Side-chain swaps in a nanobody against a BrnT family toxin

The target was a BrnT family toxin from Pseudomonadota, possibly a single domain of the full protein. Its site combined the N-terminal segment, a largely hydrophobic patch of strands and an acidic helical stretch.

Target sequence: MLIDFDPAKDRVNQAKHGISLAAAESFEWDCAVIDPDTRFEYAEERFQGLGLIGNRVHMVVFTVRGDSIRIISLRKANKREEKRYADQT

Starting nanobody: QVQLQESGGGLVQPGGSLRLSCAASGFTVSTATMSWVRQAPGEGREWVSFIFGRHGSTYYADSVKGRFTIARDNVKNTLYLLMDSLKSDDTAVYYCAKLNFGLKSDGYDYWGQGTQVTVSS

Predicted complex (target, then binder):
């Protein structure tokens, strides 16, 4: 399954979080905790994923686009999110 | 080695129902990210449903939302697609897939052989 992202969103993510959206390729998808993102009313359905990149828990936000997974943002998880990942793994 | 085997396809009338099964070996279905994909003759692949990782959140393409349900049975290590209110547009070969995500082609995914679903009066 292809992962893609908008280059403009990638530049924003790098400026804000110090991480390229391309790092989502190294995200451990099979072990991730994935939930619908209900924080806002989005035009298309979004998902939040908590999972490992290396030895650090990260939060990925993505959408499903027909033939790909579109990555919207990627950052290191905060303490509450790390605990949620640990509790559900 | 990962193996996937679909079954449960067949001929059904419009408005009918089918349950497709995907028996898996070489991995645990309850923790995998998996999908049902369909392809009609002369058309591209359509990713109709996903189930994500051990938490099991689901996604449905707009074309099947409200009519299809993806589910898994941990005891039988099997993925299901429950299809209701079938239409002629649902006629396709249906594949299950175990997904690996990447920035390049989907050559890392594992696919079953497919099962034919035909919706015809």
């Amino acid at each position: 399954m292809l992962i893609d992202f908008d280059p403009a969103k990638d530049r924003v993510n790098q400026a804000k979080h110090g991480i390229s959206l391309a790092a989502a390729e190294s995200f451990e998808w099979d072990c991730a905790v994935i939930d619908p993102d209900t924080r806002f009313e989005y035009a298309e359905e979004r998902f939040q994923g908590l999972g490992l990149i290396g030895n650090r828990v990260h939060m990925v936000v993505f959408t499903v686009r027909g033939d790909s997974i579109r990555i919207i943002s990627l950052r290191k998880a905060n303490k509450r999110e790390e605990k949620r990942y640990a509790d559900q793994t | 080695q990962v193996q996937l085997q679909e079954s449960g396809g067949g001929l059904v009338q419009p408005g009918g129902s089918l349950r497709l099964s995907c028996a898996a070996s070489g991995f645990t279905v309850s923790t995998a990210t998996m999908s049902w994909v369909r392809q009609a003759p002369g058309e591209g692949r359509e990713w109709v449903s996903f189930i994500f990782g051990r938490h099991g959140s689901t996604y449905y393409a707009d074309s099947v939302k409200g009519r299809f349900t993806i589910a898994r049975d941990n005891v039988k290590n099997t993925l299901y697609l429950l299809m209701d209110s079938l239409k002629s547009d649902d006629t396709a070969v249906y594949y299950c897939a175990k997904l690996n995500f990447g920035l390049k082609s989907d050559g890392y995914d594992y696919w079953g052989q497919g099962t034919q679903v035909t919706v015809s009066s």

Residues are numbered sequentially along each chain, without an antibody scheme. All structures were modelled, and every statement about binding is a prediction drawn from those models, with nothing measured. Each variant made swaps in the template, meaning the best nanobody up to that point.

1. The first variant combined A32→Y in CDR1 with S105→G in CDR3. The alanine had only grazed target D30, and the serine target L2. Predicted affinity rose, and both swaps entered the template. Y32 now rested against D30, while binder R54 gained a backbone hydrogen bond to D30 and binder L103 one to target E25. The larger ring may have filled out the interface, though glycine could also have let CDR3 settle.

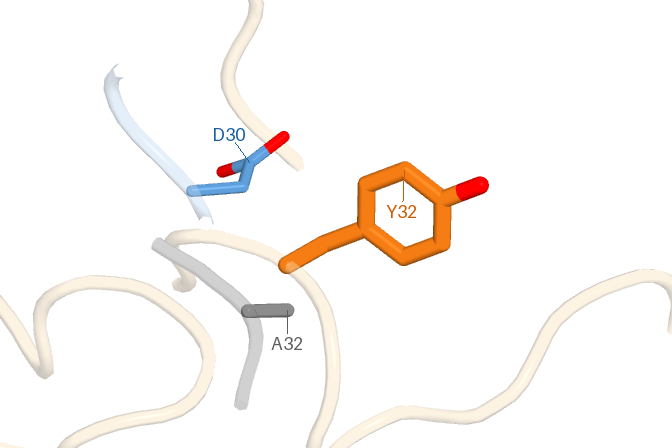
A32→Y beside target D30, with the old side chain gray, the new one orange and the target blue. In every panel, a dashed line is a polar contact in that particular model; the discussion ignores those that don't recur across predictions.

2. G53→N and Y59→V both lay in CDR2, where G53 sat at the fringe of target D30 and Y59 covered target F47 and V64. Predicted affinity fell sharply. No reliable pose emerged, so I could only suspect that valine was too short for the hydrophobic patch or that asparagine crowded the loop.

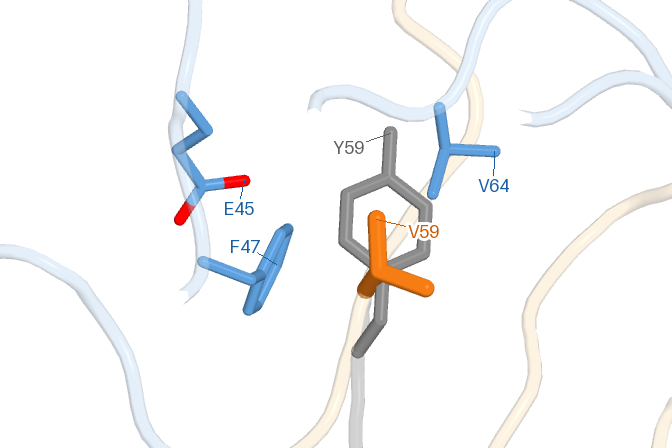
Y59→V with target E45, F47 and V64.

3. Y59→M replaced the same ring over target F47 and V64, while K104→S removed a CDR3 lysine that brushed target L2 and E25. The result was a fall in predicted affinity. Methionine kept the ring's partners and reached target F62, but binder F52 lost F62, and framework W47 lost target M1 and D67. A flexible chain may have supported the neighbouring aromatics less well.

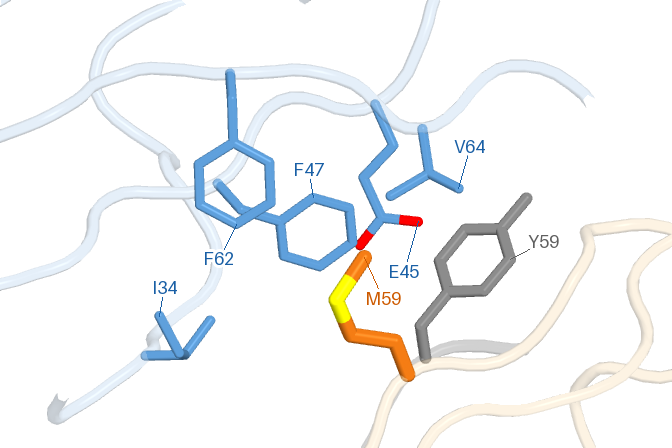
Y59→M among target F47, F62 and V64.

4. F52→Y, H55→Q and L99→W came together. In CDR2, F52 lay against target I34, F47 and F62, and H55 touched target V33 and T89 and hydrogen-bonded to the Q88 backbone. In CDR3, L99 leaned on target M1. Predicted affinity fell steeply, and the nanobody could not be placed with confidence. A buried hydroxyl or an oversized tryptophan could have been responsible, as could losing the histidine.

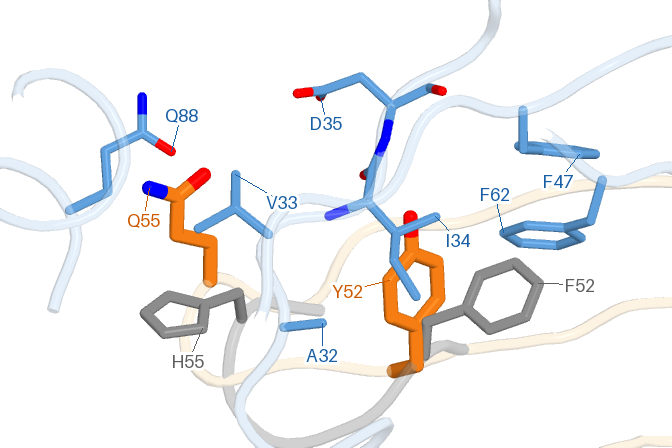
F52→Y and H55→Q, laid onto the template's pose near target V33, I34, F62 and Q88.

5. G102→D and L103→G altered the middle of CDR3. G102 paired its backbone with target M1 and I3, while L103 nestled among target I3, F5, A22 and E25. A large fall in predicted affinity followed. Neither new residue held a stable contact, and binder N100 and D109 lost their hydrogen bonds to M1. The loop had apparently let go of the target's N-terminus.

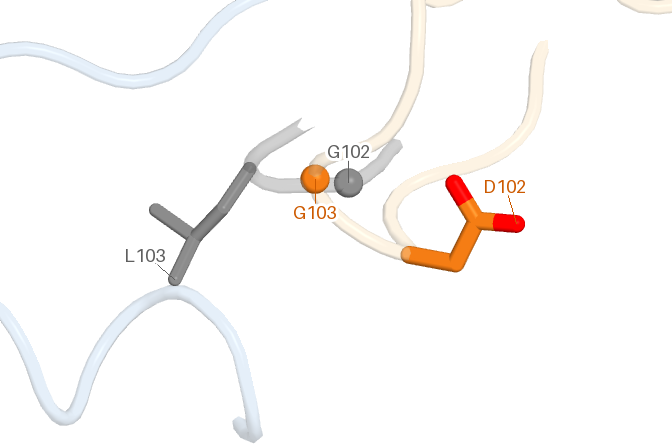
G102→D and L103→G, with the template laid onto the variant's pose.

6. Next came S57→T, L99→I and Y108→S. S57, in CDR2, touched target I34 and hydrogen-bonded to its backbone, L99 contacted target M1, and Y108 had no regular partner. Predicted affinity rose, making this the template. T57 kept the bond and also reached target F47, whereas I99 eased away from M1, S108 stayed free and binder L103 lost target A22. Threonine's extra methyl was a plausible contributor, but it was never tested alone.

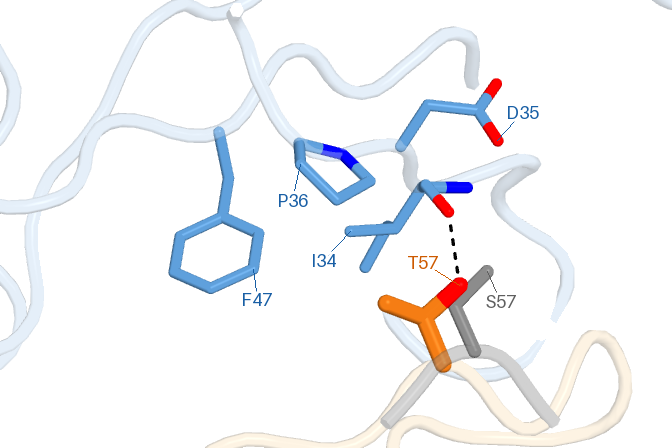
S57→T beside target I34, P36 and F47.

7. N100→K and G107→A were both in CDR3. N100 bonded backbone to backbone with target M1, and G107 made no lasting contact. This pair raised predicted affinity and was carried forward. K100 preserved the bond, A107 remained off the target, and binder L103 regained target A22. The contacts explained little, though a better-shaped loop or added positive charge near an acidic surface might have helped.

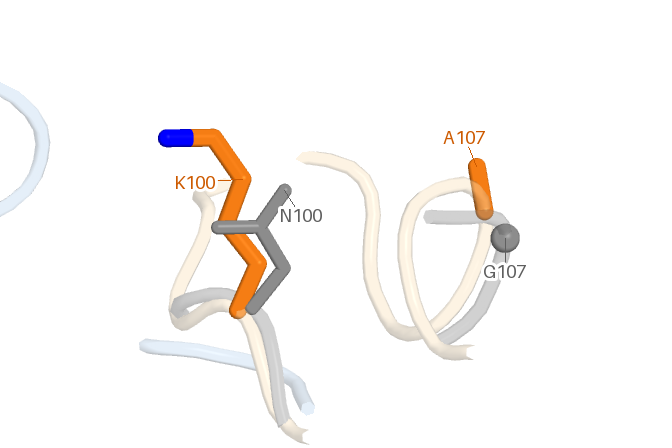
N100→K and G107→A in the nanobody.

8. Y32→T took away the ring lying on target D30, and G53→Y put one where glycine had scarcely reached that aspartate. Predicted affinity fell a long way. Y53 met target D30 and C31, but T32 lost contact, and the hydrogen bonds from binder T33 and R54 to D30 disappeared. The new packing seemed a poor exchange for that polar network.

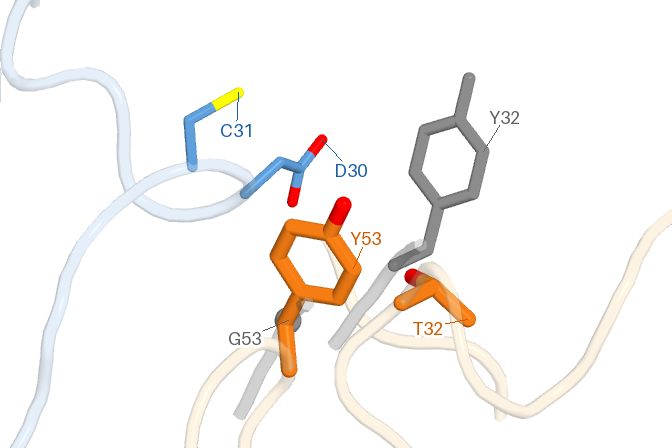
G53→Y and Y32→T near target D30 and C31.

9. T33→R was paired with K104→H. T33, in CDR1, hydrogen-bonded to target D30 through backbone and side chain, while K104 only skirted target L2 and E25. Predicted affinity fell heavily, leaving no trustworthy pose. Arginine beside an aspartate sounds attractive, but it was probably too long for a place that fitted a small hydroxyl.

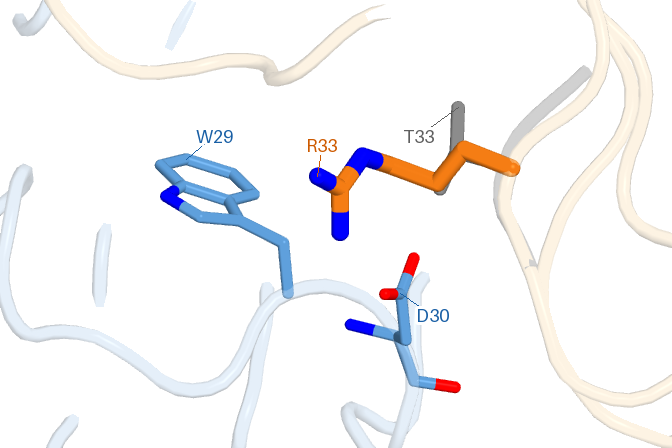
T33→R, laid onto the template's pose by target W29 and D30.

10. T33→R again replaced the threonine bonded to target D30, now alongside T58→I at a CDR2 position that grazed target F47. Here too predicted affinity fell sharply and the pose was uncertain. The same result with a different companion pointed toward the arginine.

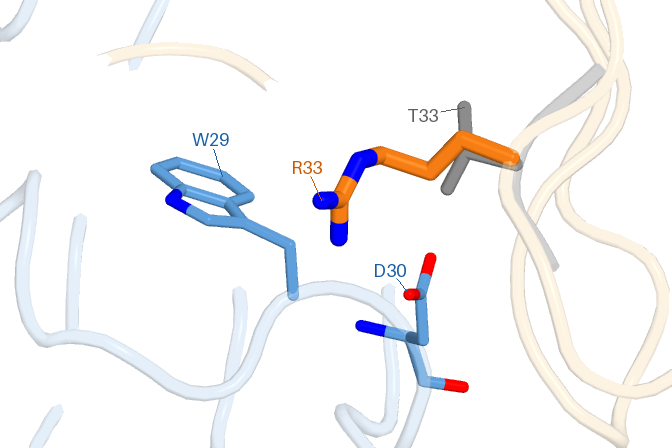
T33→R from this variant, superposed on the template's pose near target W29 and D30.

11. This variant carried T57→N, T58→P and F101→D. T57 engaged target I34 and F47, T58 lay just within reach of F47, and F101 in CDR3 sat among target M1, I3, W29 and I69. Predicted affinity fell far below the template's, with no dependable model of the complex. A carboxylate in that hydrophobic pocket was likely costly, and proline may also have distorted CDR2.

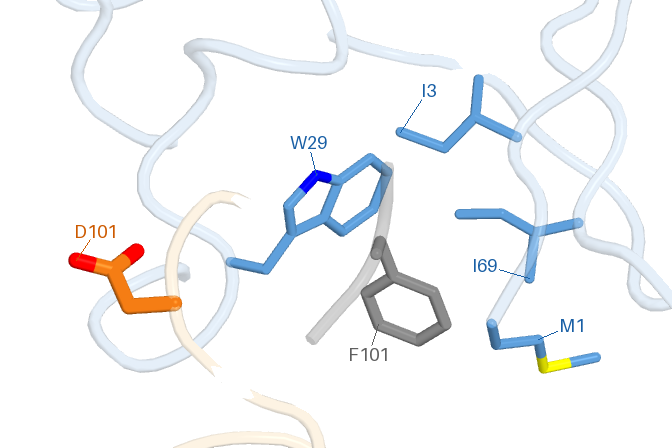
F101→D, laid onto the template's pose among target M1, I3, W29 and I69.

12. F52→L changed the ring against target I34 and F62, and G105→L added a side chain at the margin of target M1 and L2. The fall in predicted affinity was large. Without a convincing pose, I could not separate lost aromatic packing from crowding in CDR3.

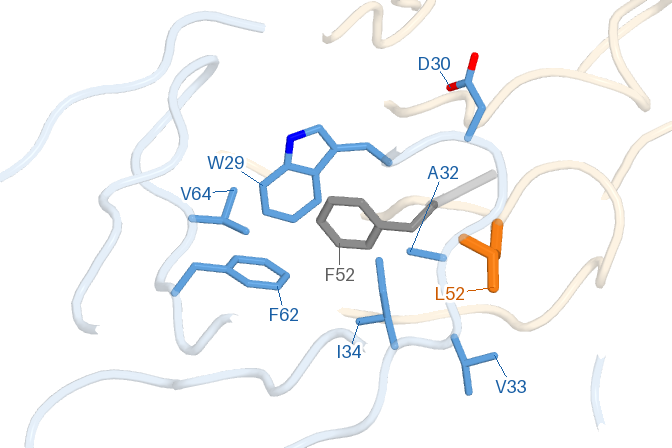
F52→L with target I34, F62 and V64.

13. F52→L, facing target I34 and F62, was then combined with L103→R, where leucine contacted target I3, A22 and E25. Predicted affinity again fell steeply. L52 kept only I34, and R103 formed a salt bridge with E25 but gave up I3 and A22. Binder T33 also lost its side-chain bond to target D30. The charge pair apparently could not repay those losses.

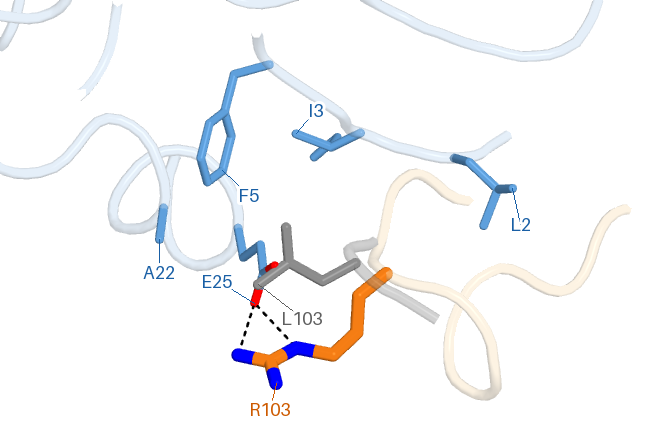
L103→R near target I3, A22 and E25.

14. F50→Y added a hydroxyl to the CDR2 ring on target M1 and V64, while T58→M lengthened a residue on the edge of target F47. Predicted affinity was essentially unchanged, and the template stayed as it was. Y50 kept its packing and hydrogen-bonded to the target G66 backbone, and M58 remained peripheral. Losses elsewhere, including binder F52's contact with target F62, may have offset the new bond.

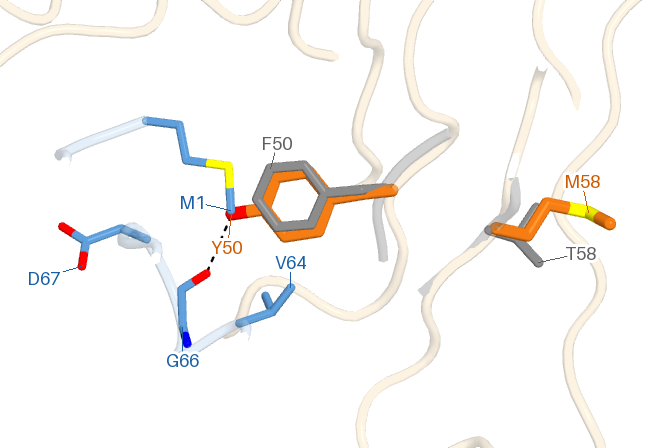
F50→Y and T58→M with target M1, V64, G66 and D67.

15. T57→G removed the side chain that held target I34 and F47, and K100→N restored the original residue opposite target M1. Predicted affinity fell greatly. N100 retained the backbone bond to M1, but G57 lost its hydrogen bond and hardly reached I34. That made the missing threonine the more visible cause, although giving up the lysine may have contributed.

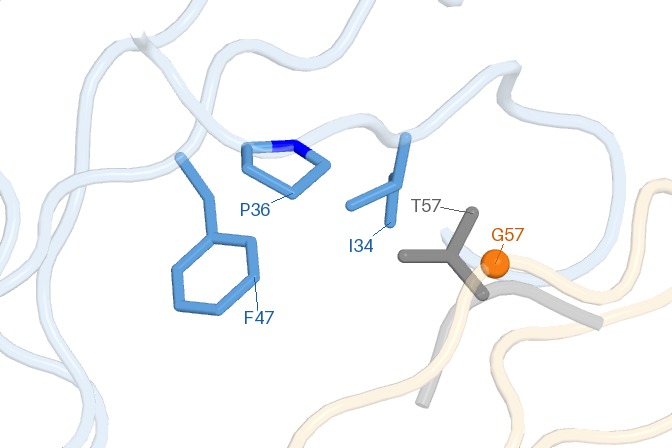
T57→G beside target I34, P36 and F47.

16. In CDR1, T31→K changed a residue that glanced off target D30, and T33→Y one that hydrogen-bonded to it. Predicted affinity fell severely, and the modelling settled on no clear arrangement. As with arginine, a large residue at binder position 33 probably did not fit.

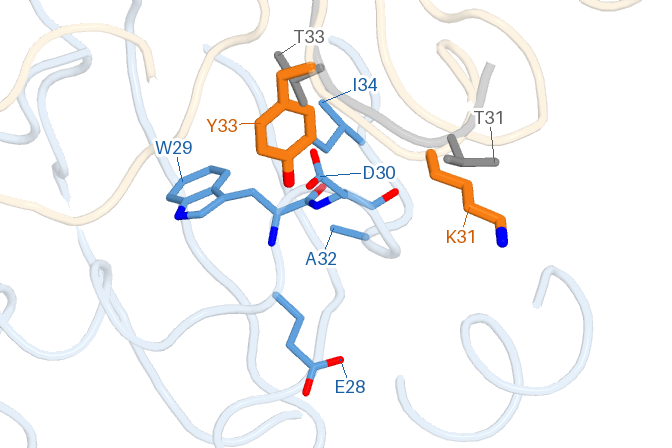
T33→Y and T31→K, laid onto the template's pose near target E28, W29 and D30.

17. T33→I and D109→S each replaced a hydrogen-bonding residue, T33 being tied to target D30 and D109, in CDR3, to the target M1 backbone. Predicted affinity fell. I33 kept its backbone bond and leaned on target W29, but the side-chain bond was gone, as was binder R54's bond to D30. S109 scarcely reached M1. Isoleucine seemed easier to accommodate than arginine or tyrosine, though it could not stand in for a hydroxyl.

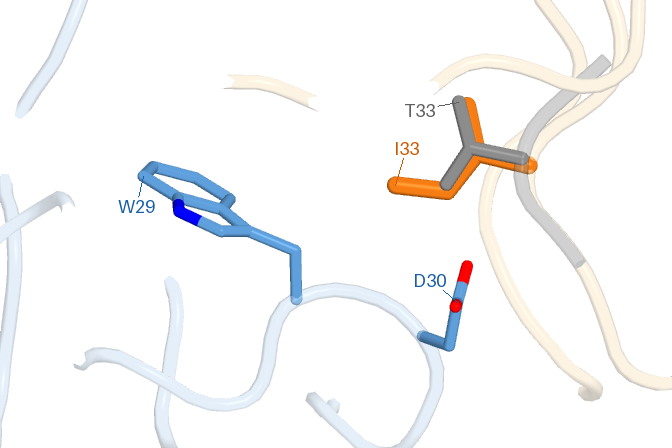
T33→I beside target W29 and D30.

18. Y59→K exchanged the ring on target F47 and V64, and D109→L the carboxylate bonded to target M1. There was a steep fall in predicted affinity. K59 still lay along F47 and V64 and added a salt bridge to target E45. However, L109 lost the M1 bond, binder T33 and L103 lost bonds too, and binder D106 came near the like charge of target E25. These costs presumably outweighed the bridge.

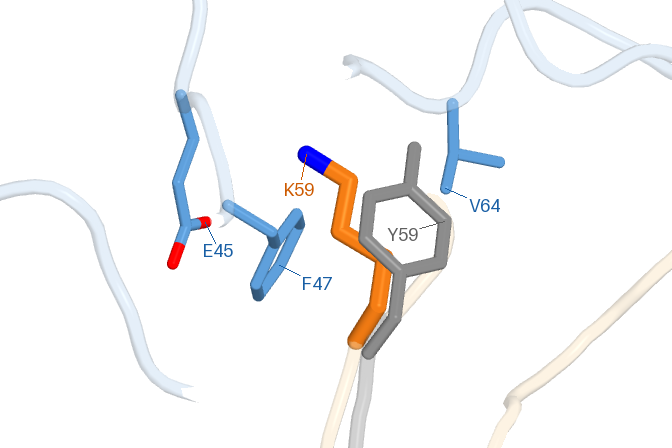
Y59→K with target E45, F47 and V64.

19. T57→I replaced the hydroxyl bonded to the target I34 backbone, and G102→P the glycine paired with target M1 and I3. Predicted affinity fell sharply. I57 touched target I34, P36 and F47 but made no hydrogen bond. P102 met target L2 and kept the I3 bond while losing that to M1, as might be expected of a residue with no amide hydrogen. Extra packing again seemed unable to replace hydrogen bonds.

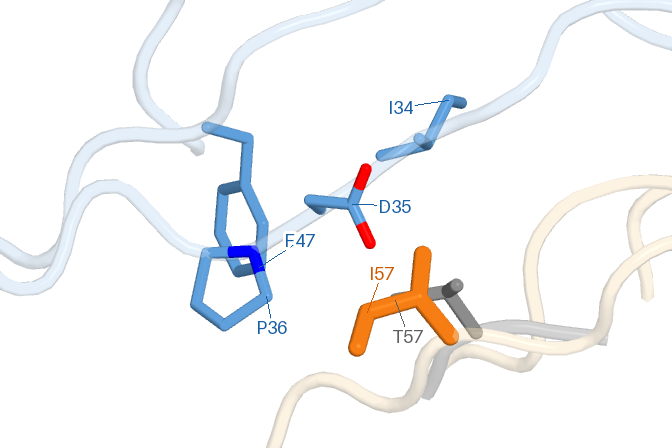
T57→I near target I34, P36 and F47.

The best design was variant 7, whose predicted affinity stood far above the starting nanobody's and whose interface was modelled with confidence. It carried A32→Y, S57→T, L99→I, N100→K, S105→G, G107→A and Y108→S.

Final nanobody: QVQLQESGGGLVQPGGSLRLSCAASGFTVSTYTMSWVRQAPGEGREWVSFIFGRHGTTYYADSVKGRFTIARDNVKNTLYLLMDSLKSDDTAVYYCAKIKFGLKGDASDYWGQGTQVTVSS

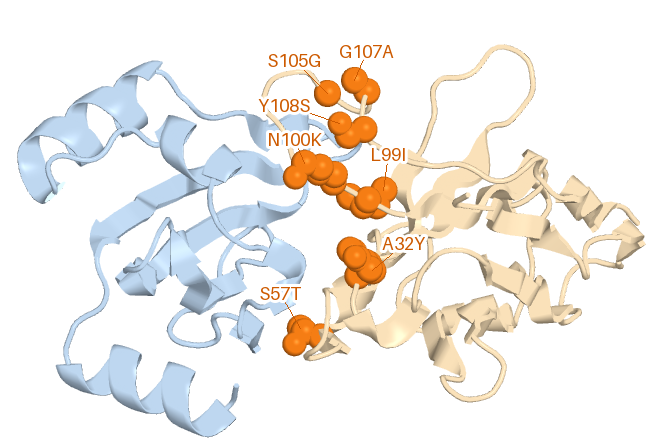
The final complex, with the target pale blue, the nanobody pale orange and the side chains changed from the start as orange spheres.

The predictions favored a binder that held the target's N-terminus through CDR3. That meant backbone pairing from positions 100 and 102, with glycine at 102, and an aspartate at 109 to bond to target M1. Beside these, binder F101 filled the pocket formed by target M1, I3, W29 and I69, and binder L103 covered target I3 and A22.

Over the target's strands, the models preferred aromatic residues at binder positions 50, 52 and 59, with either phenylalanine or tyrosine acceptable at 50. Threonine at 57 offered both a hydroxyl for the target I34 backbone and packing against target F47. From the framework, W47 lay on target M1 and D67, and K65 paired with target E45. Around target D30, the favored binder arrangement was tyrosine at 32, a small hydrogen-bonding threonine at 33, glycine at 53 and a backbone bond from R54.

Because swaps always came in groups, these individual preferences remained inferences. Taken together, the predictions argued against bulk at binder positions 33 and 53, charge at 101 to 103, and trading an existing hydrogen bond or hydrophobic contact for extra packing or a salt bridge.